Scientist: The target is the conjugal transfer protein TrbH from Luteibacter yeojuensis, and the binder is a 72-residue minibinder.

Target sequence: MSVRWLALATTLGVAACSPVKQPARSVADGDPLRTAVVTDIVETMIAMYAPGVTPLAPARAMGGPFETALLGALRGRGYDVLITPGRGAAFDCHVDVLEGPVYRVVVSVGDSRLSRLWVVKGGEAYAGGAWAYRE

Starting binder: SDEEKEAKLLRKMIRIAKKLKKDGKSAKFIKKMAKKEFRKKKDEVGVDVDLIEQYFDDLYEFIEEEDEEEEQ

Here is the predicted structure of the unmutated complex.
């Protein structure tokens, strides 16, 4: 590869000069929203799905920072979270950014869905409503 | 999916609520407007109107602080 080839690669940086400007308090994957949401999901699931008798089968690859924290917390509370597809309740979770500081958390367990709104205000995360349940 | 449609409708209603709140409209007025909009879209979106009203009942007190950027 010639030196001119490398010089061309350097000039490409002009087109991609937009750093990720997630808000300076990018809490969607950060501390206050993630920690609060993970805790809330785990407590809600314990109330509805007994850990010792409800094995969880992830419905998709769940390796992001939020998913890793959630699965770890569920295991820490006694859930059997299957590593491979198995005979557990299908499990999924995602966080939607709605508008400004408002987020929606959706948890799927088997055929049931739970959702809740969250608000980030002043660097703190607050649940904005009761969990909505539907089958 | 119904979840995506619900999120889109919620996004719209939150934007409207922020503007109405900045304009001095009451929580009651905003919820009434939200209920009317959801009823028009009930069959299209597949979203339970009572669920959406519950979301706005619980959220109103938290969204009041969004004038611009935390000017408090």
């Amino acid at each position: 590869m010639s030196v001119r080839w490398l010089a061309l690669a350097t000039t490409l940086g002009v087109a991609a000069c937009s750093p990720v400007k997630q808000p300076a308090r990018s809490v969607a994957d950060g501390d206050p929203l993630r920690t609060a949401v993970v805790t809330d999901i785990v407590e809600t699931m314990i109330a509805m799905y007994a850990p010792g008798v409800t094995p969880l089968a992830p419905a998709r690859a769940m390796g992001g920072p939020f998913e890793t924290a959630l699965l770890g917390a569920l295991r820490g509370r006694g859930y059997d979270v299957l590593i491979t597809p198995g005979r557990g309740a299908a499990f999924d979770c995602h966080v939607d950014v709605l508008e400004g500081p408002v987020y929606r958390v959706v948890v799927s367990v088997g055929d049931s869905r739970l959702s809740r709104l969250w608000v980030v205000k002043g660097g703190e995360a607050y649940a904005g409503g009761a969990w909505a349940y539907r089958e | 999916s119904d979840e995506e449609k619900e999120a889109k409708l919620l996004r719209k209603m939150i934007r409207i609520a922020k503007k109405l709140k900045k304009d001095g409209k009451s929580a009651k007025f905003i919820k009434k407007m939200a209920k009317k909009e959801f009823r028009k879209k009930k069959d299209e979106v597949g979203v339970d109107v009572d669920l959406i009203e519950q979301y706005f009942d619980d959220l109103y007190e938290f969204i009041e602080e969004e004038d611009e950027e935390e000017e408090q």

Where does the binder sit?

Colleague: Its first and third helices lie against the target's strands and adjoining loops. There the target offers nonpolar L98, V102, L117 and V119, acidic E99, basic R104, R113, K121 and R134, and a loop running through G128, G129 and A130. All structures and outcomes here are computed rather than measured, with changes in binding judged by how a structure prediction model scores each mutant's interface.

Scientist: With the starting binder as the parent sequence, what does R15N/F62S/E66Y do?

Colleague: Binder R15 forms a salt bridge with target E99, F62 rests against target V119, Y126 and G128, and E66 has no steady partner. The modelled interface deteriorates, and the mutant cannot be placed reliably. Losing the charge pair or the aromatic packing could be responsible, but the edits cannot be separated.

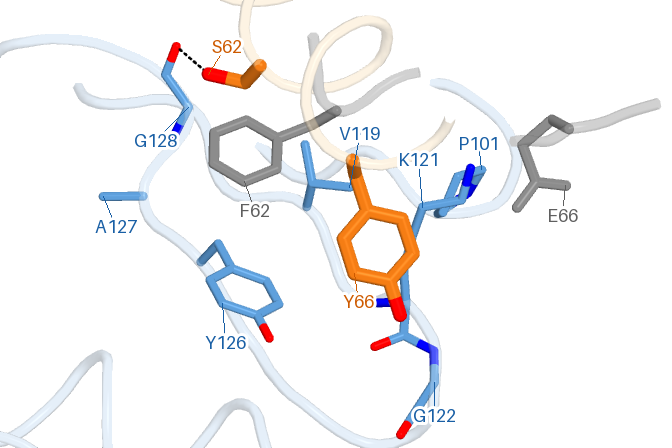
F62S and E66Y near target P101, V119, Y126 and G128, with old side chains gray, new ones orange and target residues blue. The close-ups each come from a single predicted structure, whose polar contacts are dashed; the text goes by what most predictions agree on, which may be fewer bonds.

Scientist: What about E66L alone?

Colleague: It replaces that same unengaged glutamate, and the score is essentially unchanged. The leucine reaches target P101, while binder D2 and E6 gain salt bridges to target R134 and R113, respectively. These contacts bring no evident benefit, and the edit is not kept.

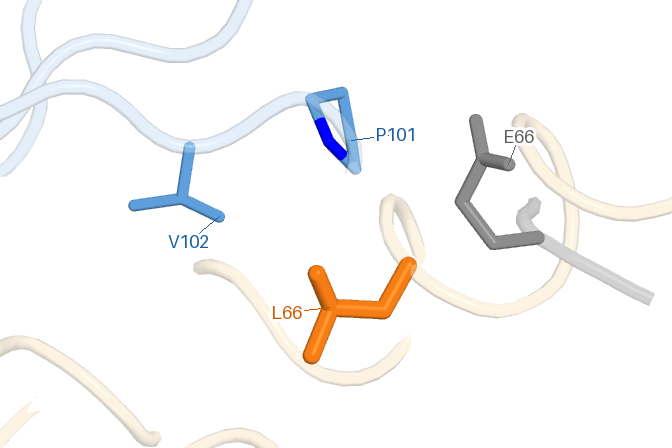
E66L beside target P101 and V102.

Scientist: And L51V/F62Y/E65D?

Colleague: Binder L51 touches target A132, F62 covers the patch around target V119, and E65 pairs with target K121. The combination is predicted to be harmless, though it is not adopted. Valine still meets A132, tyrosine retains V119 and Y126, and aspartate holds K121, so these conservative replacements probably do similar jobs.

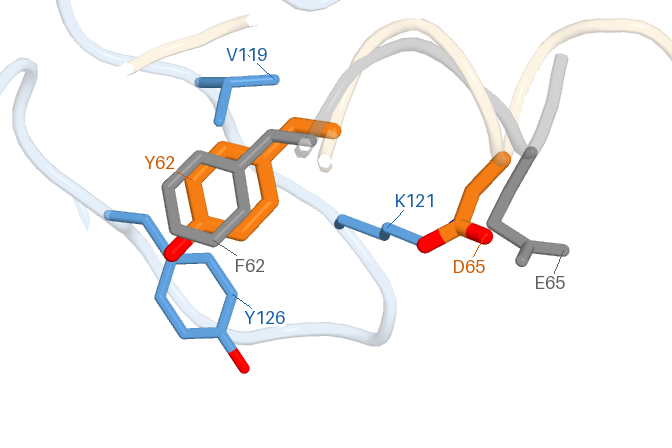
F62Y and E65D near target V119, K121 and Y126, with the old binder overlaid on the new pose.

Scientist: How does L10F fare?

Colleague: L10, on the binder's first helix, leans on target L98. The modelled interface improves, and L10F enters the parent sequence. Phenylalanine touches both L98 and L117 of the target, suggesting that the larger ring spans the nonpolar surface better, although several contacts elsewhere also change.

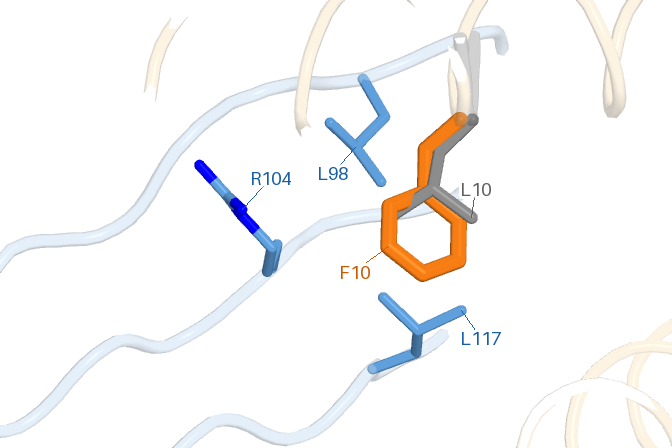
L10F among target L98, R104 and L117.

Scientist: What happens with I14F, a turn further along?

Colleague: Binder I14 nestles against target L98, E99 and V102. This mutant is far inferior by the score and has no dependable placement. A rigid ring may be too bulky for a spot that accommodates branched isoleucine.

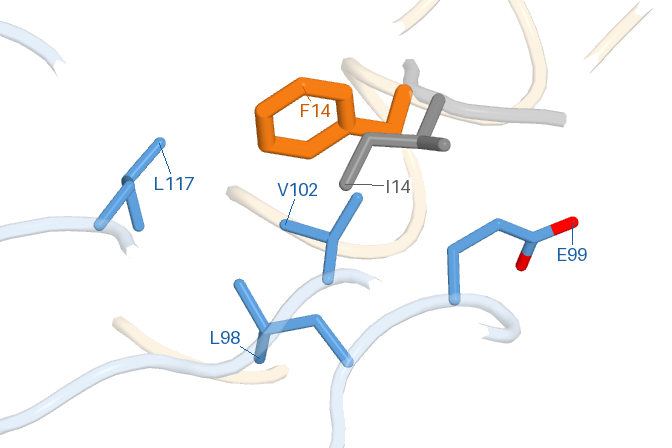
I14F with target L98, E99, V102 and L117.

Scientist: What does K5G/Y55L/D58V do?

Colleague: Binder K5 has no steady target contact. On the third helix, Y55 touches target L117, G128 and G129 and hydrogen-bonds to the A130 backbone, while D58 touches target G128 and hydrogen-bonds to the G129 backbone. Together the edits are predicted to be helpful, and all are carried forward. The binder shifts, with L55 against target L117, V58 against target L117, V119 and G128, and G5 still unengaged. Binder L51 also gains target R104 and S115. Better nonpolar packing is a plausible reason, but no single edit can take the credit.

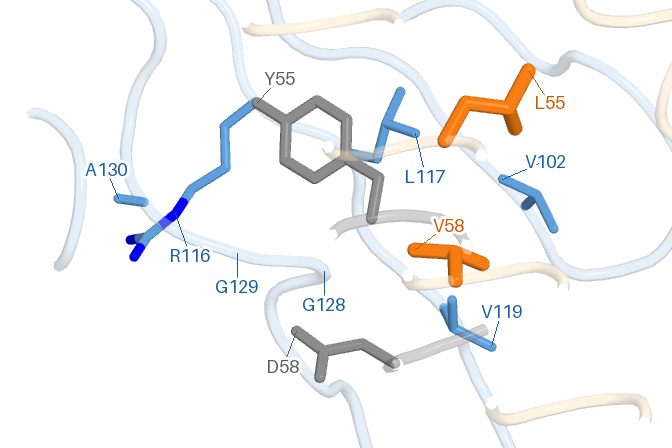
Y55L and D58V near target L117, V119, G128, G129 and A130.

Scientist: Then what about L55S?

Colleague: That binder leucine sits against target L117. With serine, the modelled interface deteriorates sharply and the binder's position becomes uncertain. A small polar side chain presumably leaves L117 poorly covered.

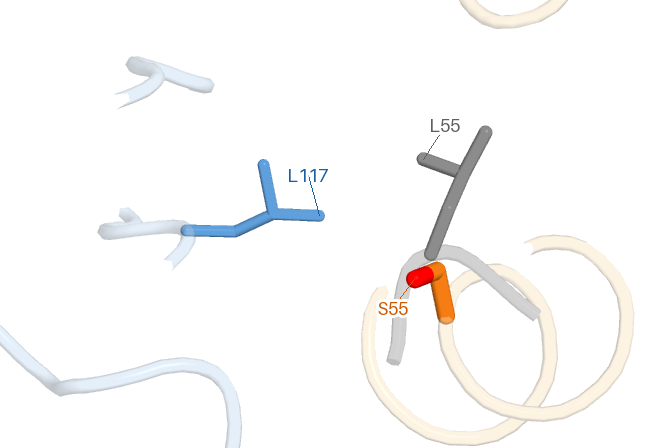
L55S beside target L117, with the mutant overlaid on the earlier pose.

Scientist: And E6D/A7G/L55E?

Colleague: Binder E6 pairs with target R104 and R113, A7 grazes target L98 and R104, and L55 meets target L117. The set is predicted to be very harmful, leaving no trustworthy pose. A charge beside L117 is a likely cost, consistent with the serine result, but the shorter acid and the helix-loosening glycine may also contribute.

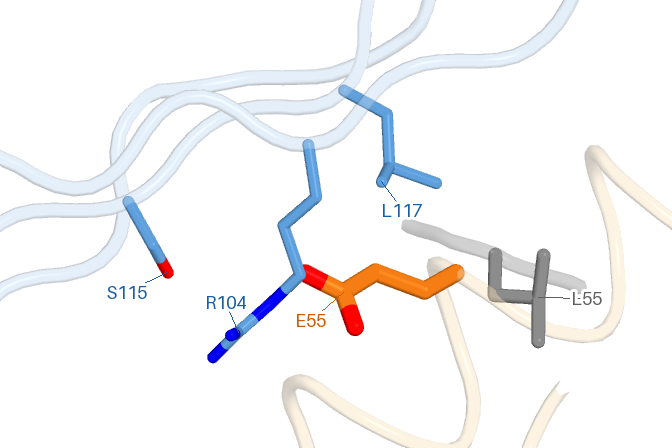
L55E near target R104, S115 and L117.

Scientist: How does R11Y compare with the parent sequence?

Colleague: Binder R11 lies along target L98 and hydrogen-bonds to the backbone of V97 and L98. By the score, the mutant is much inferior. The pose shifts, and tyrosine touches target L98 and E99 without those hydrogen bonds. Arginine's reach and multiple hydrogen-bond donors seem to matter here.

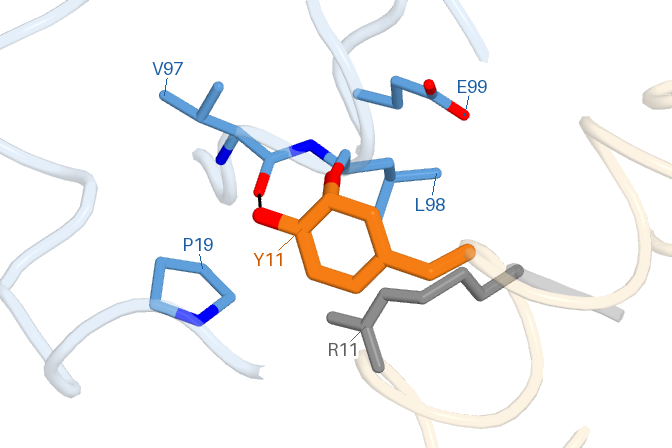
R11Y near target V97, L98 and E99, with the old binder overlaid on the new pose.

Scientist: What about V58S?

Colleague: Binder V58 contacts target L117, V119 and G128. The modelled interface deteriorates. Serine only brushes V119 and G128, and binder Q54 loses its contact with target R116. The position probably needs more nonpolar bulk than serine supplies.

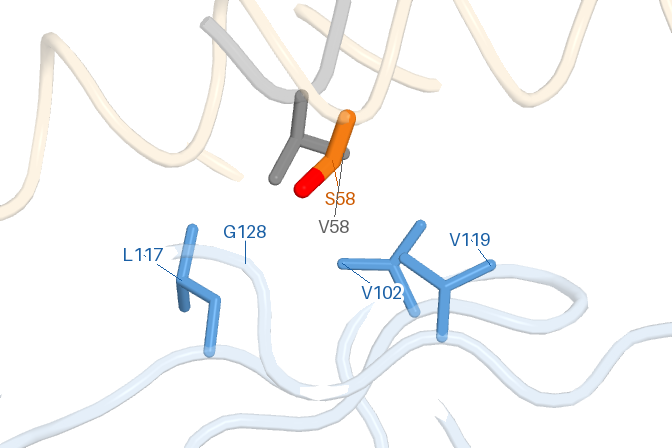
V58S with target V102, L117, V119 and G128.

Scientist: What happens with R11F?

Colleague: It replaces the binder arginine that bonds to the backbone of target V97 and L98. The predicted harm is large, and no reliable arrangement emerges. Phenylalanine's side chain cannot donate those hydrogen bonds, which supports the same reading as tyrosine.

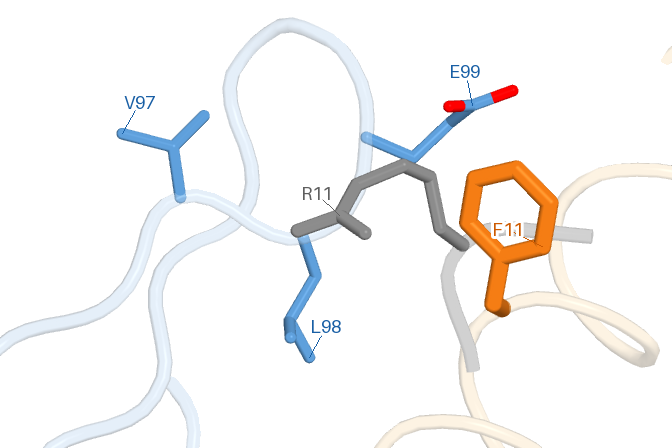
R11F beside target V97, L98 and E99.

Scientist: And E3Y/E6I/L51A?

Colleague: Binder E3 has a backbone hydrogen bond to target R104 and a salt bridge to R113, and E6 pairs with both arginines. Binder L51 touches target R104, S115, R116, L117 and A132. The modelled interface deteriorates greatly, and the new contacts are too uncertain to describe. Removing acids from a basic patch and shrinking a well-surrounded leucine could each hurt, but their shares are unknown.

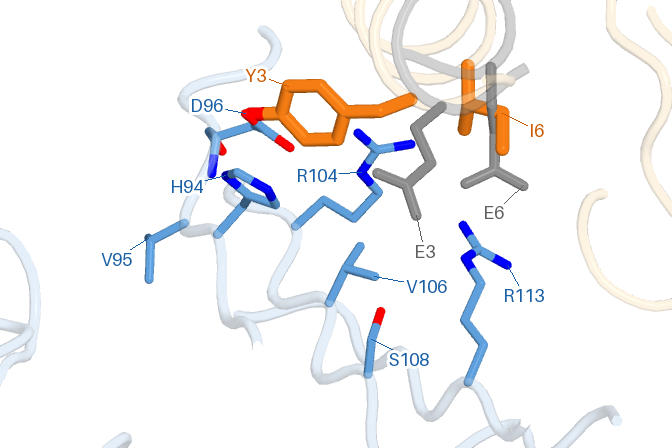
E3Y and E6I near target H94, R104 and R113, with the mutant overlaid on the earlier pose.

Scientist: What does D48F do?

Colleague: D48, in a binder loop, forms a salt bridge with target R113 and touches R134. The edit is predicted to be harmful. Phenylalanine meets target R113, S115, A132 and R134, but the salt bridge disappears and binder L51 loses target A132. The added packing apparently fails to repay those losses.

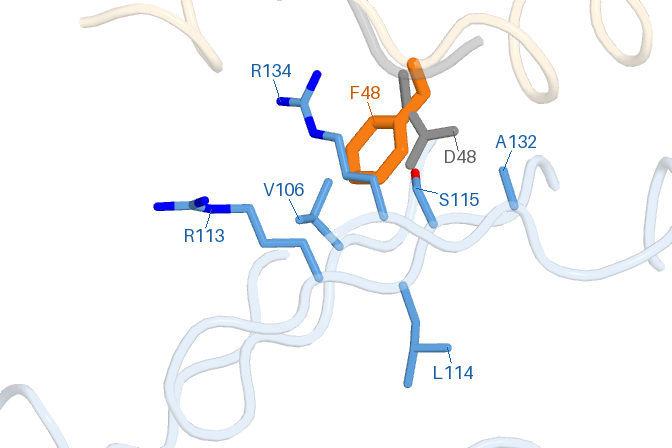
D48F among target R113, S115, A132 and R134, with the old binder overlaid on the new pose.

Scientist: How about R11I/D48E/Q54W?

Colleague: Binder R11 bonds to the target's strand backbone, and D48 pairs with target R113. Binder Q54 touches target R116, L117, G128 and G129, hydrogen-bonding to the backbone of L117, G129 and A130. This mutant is far inferior by the score, with no settled pose. Losing the arginine might be enough, given its other replacements, so the effects of the tryptophan and the longer acid remain unresolved.

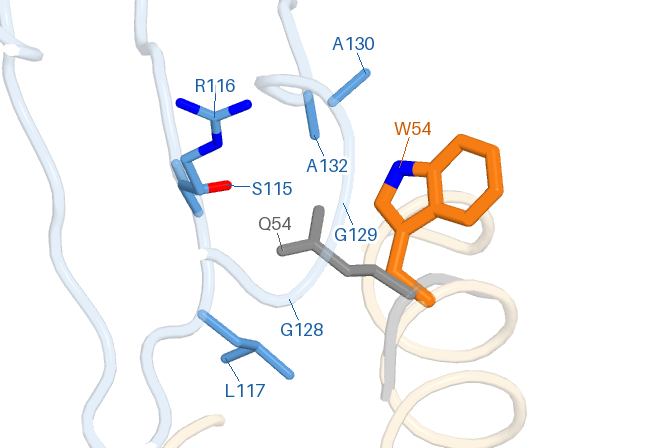
Q54W near target R116, L117, G129 and A130, with the mutant overlaid on the earlier pose.

Scientist: What about F62M?

Colleague: In the current parent sequence, F62 no longer has a steady target contact. The mutant is superior by the score, so F62M is kept. Methionine reaches target P101 and V102, although binder Q54 loses target R116. Its flexible chain may find a nonpolar surface that the ring misses in this pose.

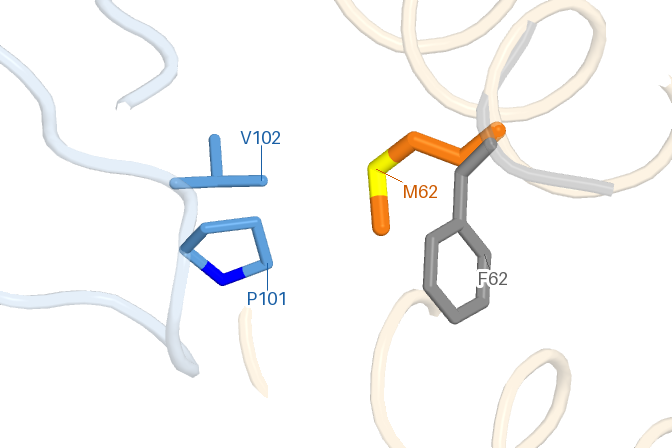
F62M beside target P101 and V102, with the old binder overlaid on the new pose.

Scientist: And I52A?

Colleague: I52, on the binder's third helix, makes no consistent contact with the target. The edit is predicted to be neutral and is not retained. Alanine is likewise unengaged, which may explain the tolerance. Elsewhere, binder M62 gains target W5, F10 loses target L117, and K18 loses its salt bridge to target E99.

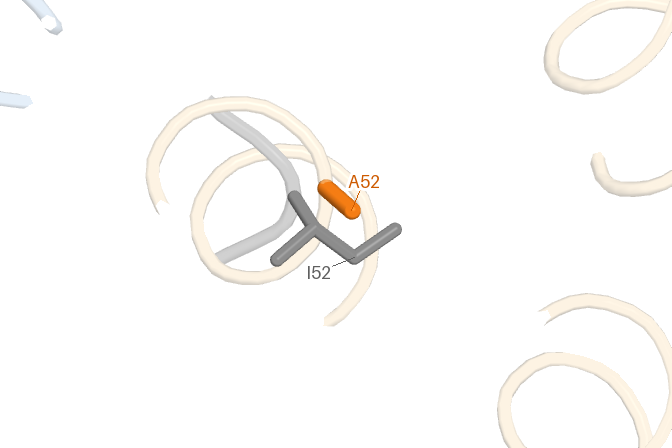
I52A, with no target residue close enough to be drawn.

Scientist: How does I14T/V58L/E65D fare?

Colleague: Binder I14 touches target L98, E99 and V102, V58 now touches target V119 and G128, and E65 pairs with target K121. The modelled interface deteriorates severely. Threonine keeps only E99, leucine adds target L117, and aspartate loses K121. Lost nonpolar contact at position 14 is a reasonable suspect, but none of these edits is isolated, and E65D is tolerated in the earlier combination.

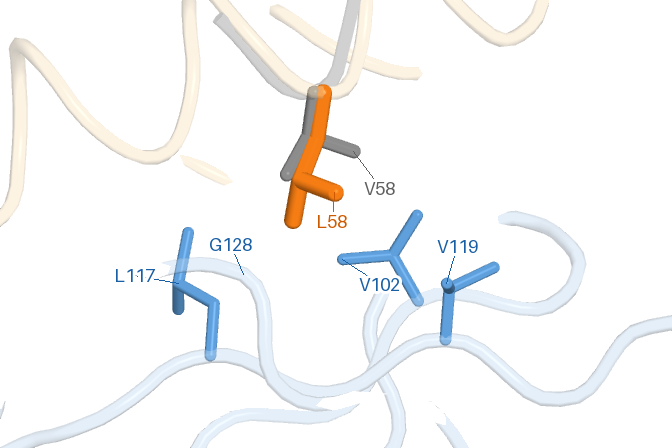
V58L among target V102, L117, V119 and G128.

Scientist: Which design is best overall?

Colleague: The one carrying K5G/L10F/Y55L/D58V/F62M. It is far superior to the starting binder by the score, and its interface is predicted with confidence.

Final binder: SDEEGEAKLFRKMIRIAKKLKKDGKSAKFIKKMAKKEFRKKKDEVGVDVDLIEQLFDVLYEMIEEEDEEEEQ

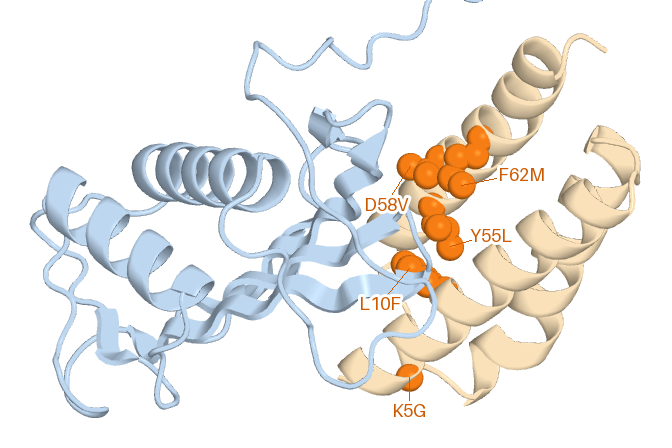
The whole final complex, with the target pale blue, the binder pale orange and side chains that differ from the start as orange spheres.

Scientist: So what does this target want from a binder?

Colleague: The predictions favor fitted nonpolar side chains over target L98, V102, L117 and V119. The binder's first helix supplies aromatic F10 and branched I14, and its third supplies aliphatic L51, L55 and V58, with flexible M62 reaching target P101 and V102.

Around that core, they favor hydrogen bonds to the target's backbone, most clearly from binder R11 and probably from Q54. They also favor complementary charges: binder E3, E6 and D48 near the target's arginines, R15 and K18 beside target E99, and E65 beside target K121. Among those charge partners, only D48 is edited alone, so the others are less certain.

The predictions argue against aromatic rings at binder positions 11, 14 and 48, serine at 55 or 58, and probably a charge at 55. Extra contact alone does not ensure better predicted binding, especially when it costs a backbone hydrogen bond or a salt bridge.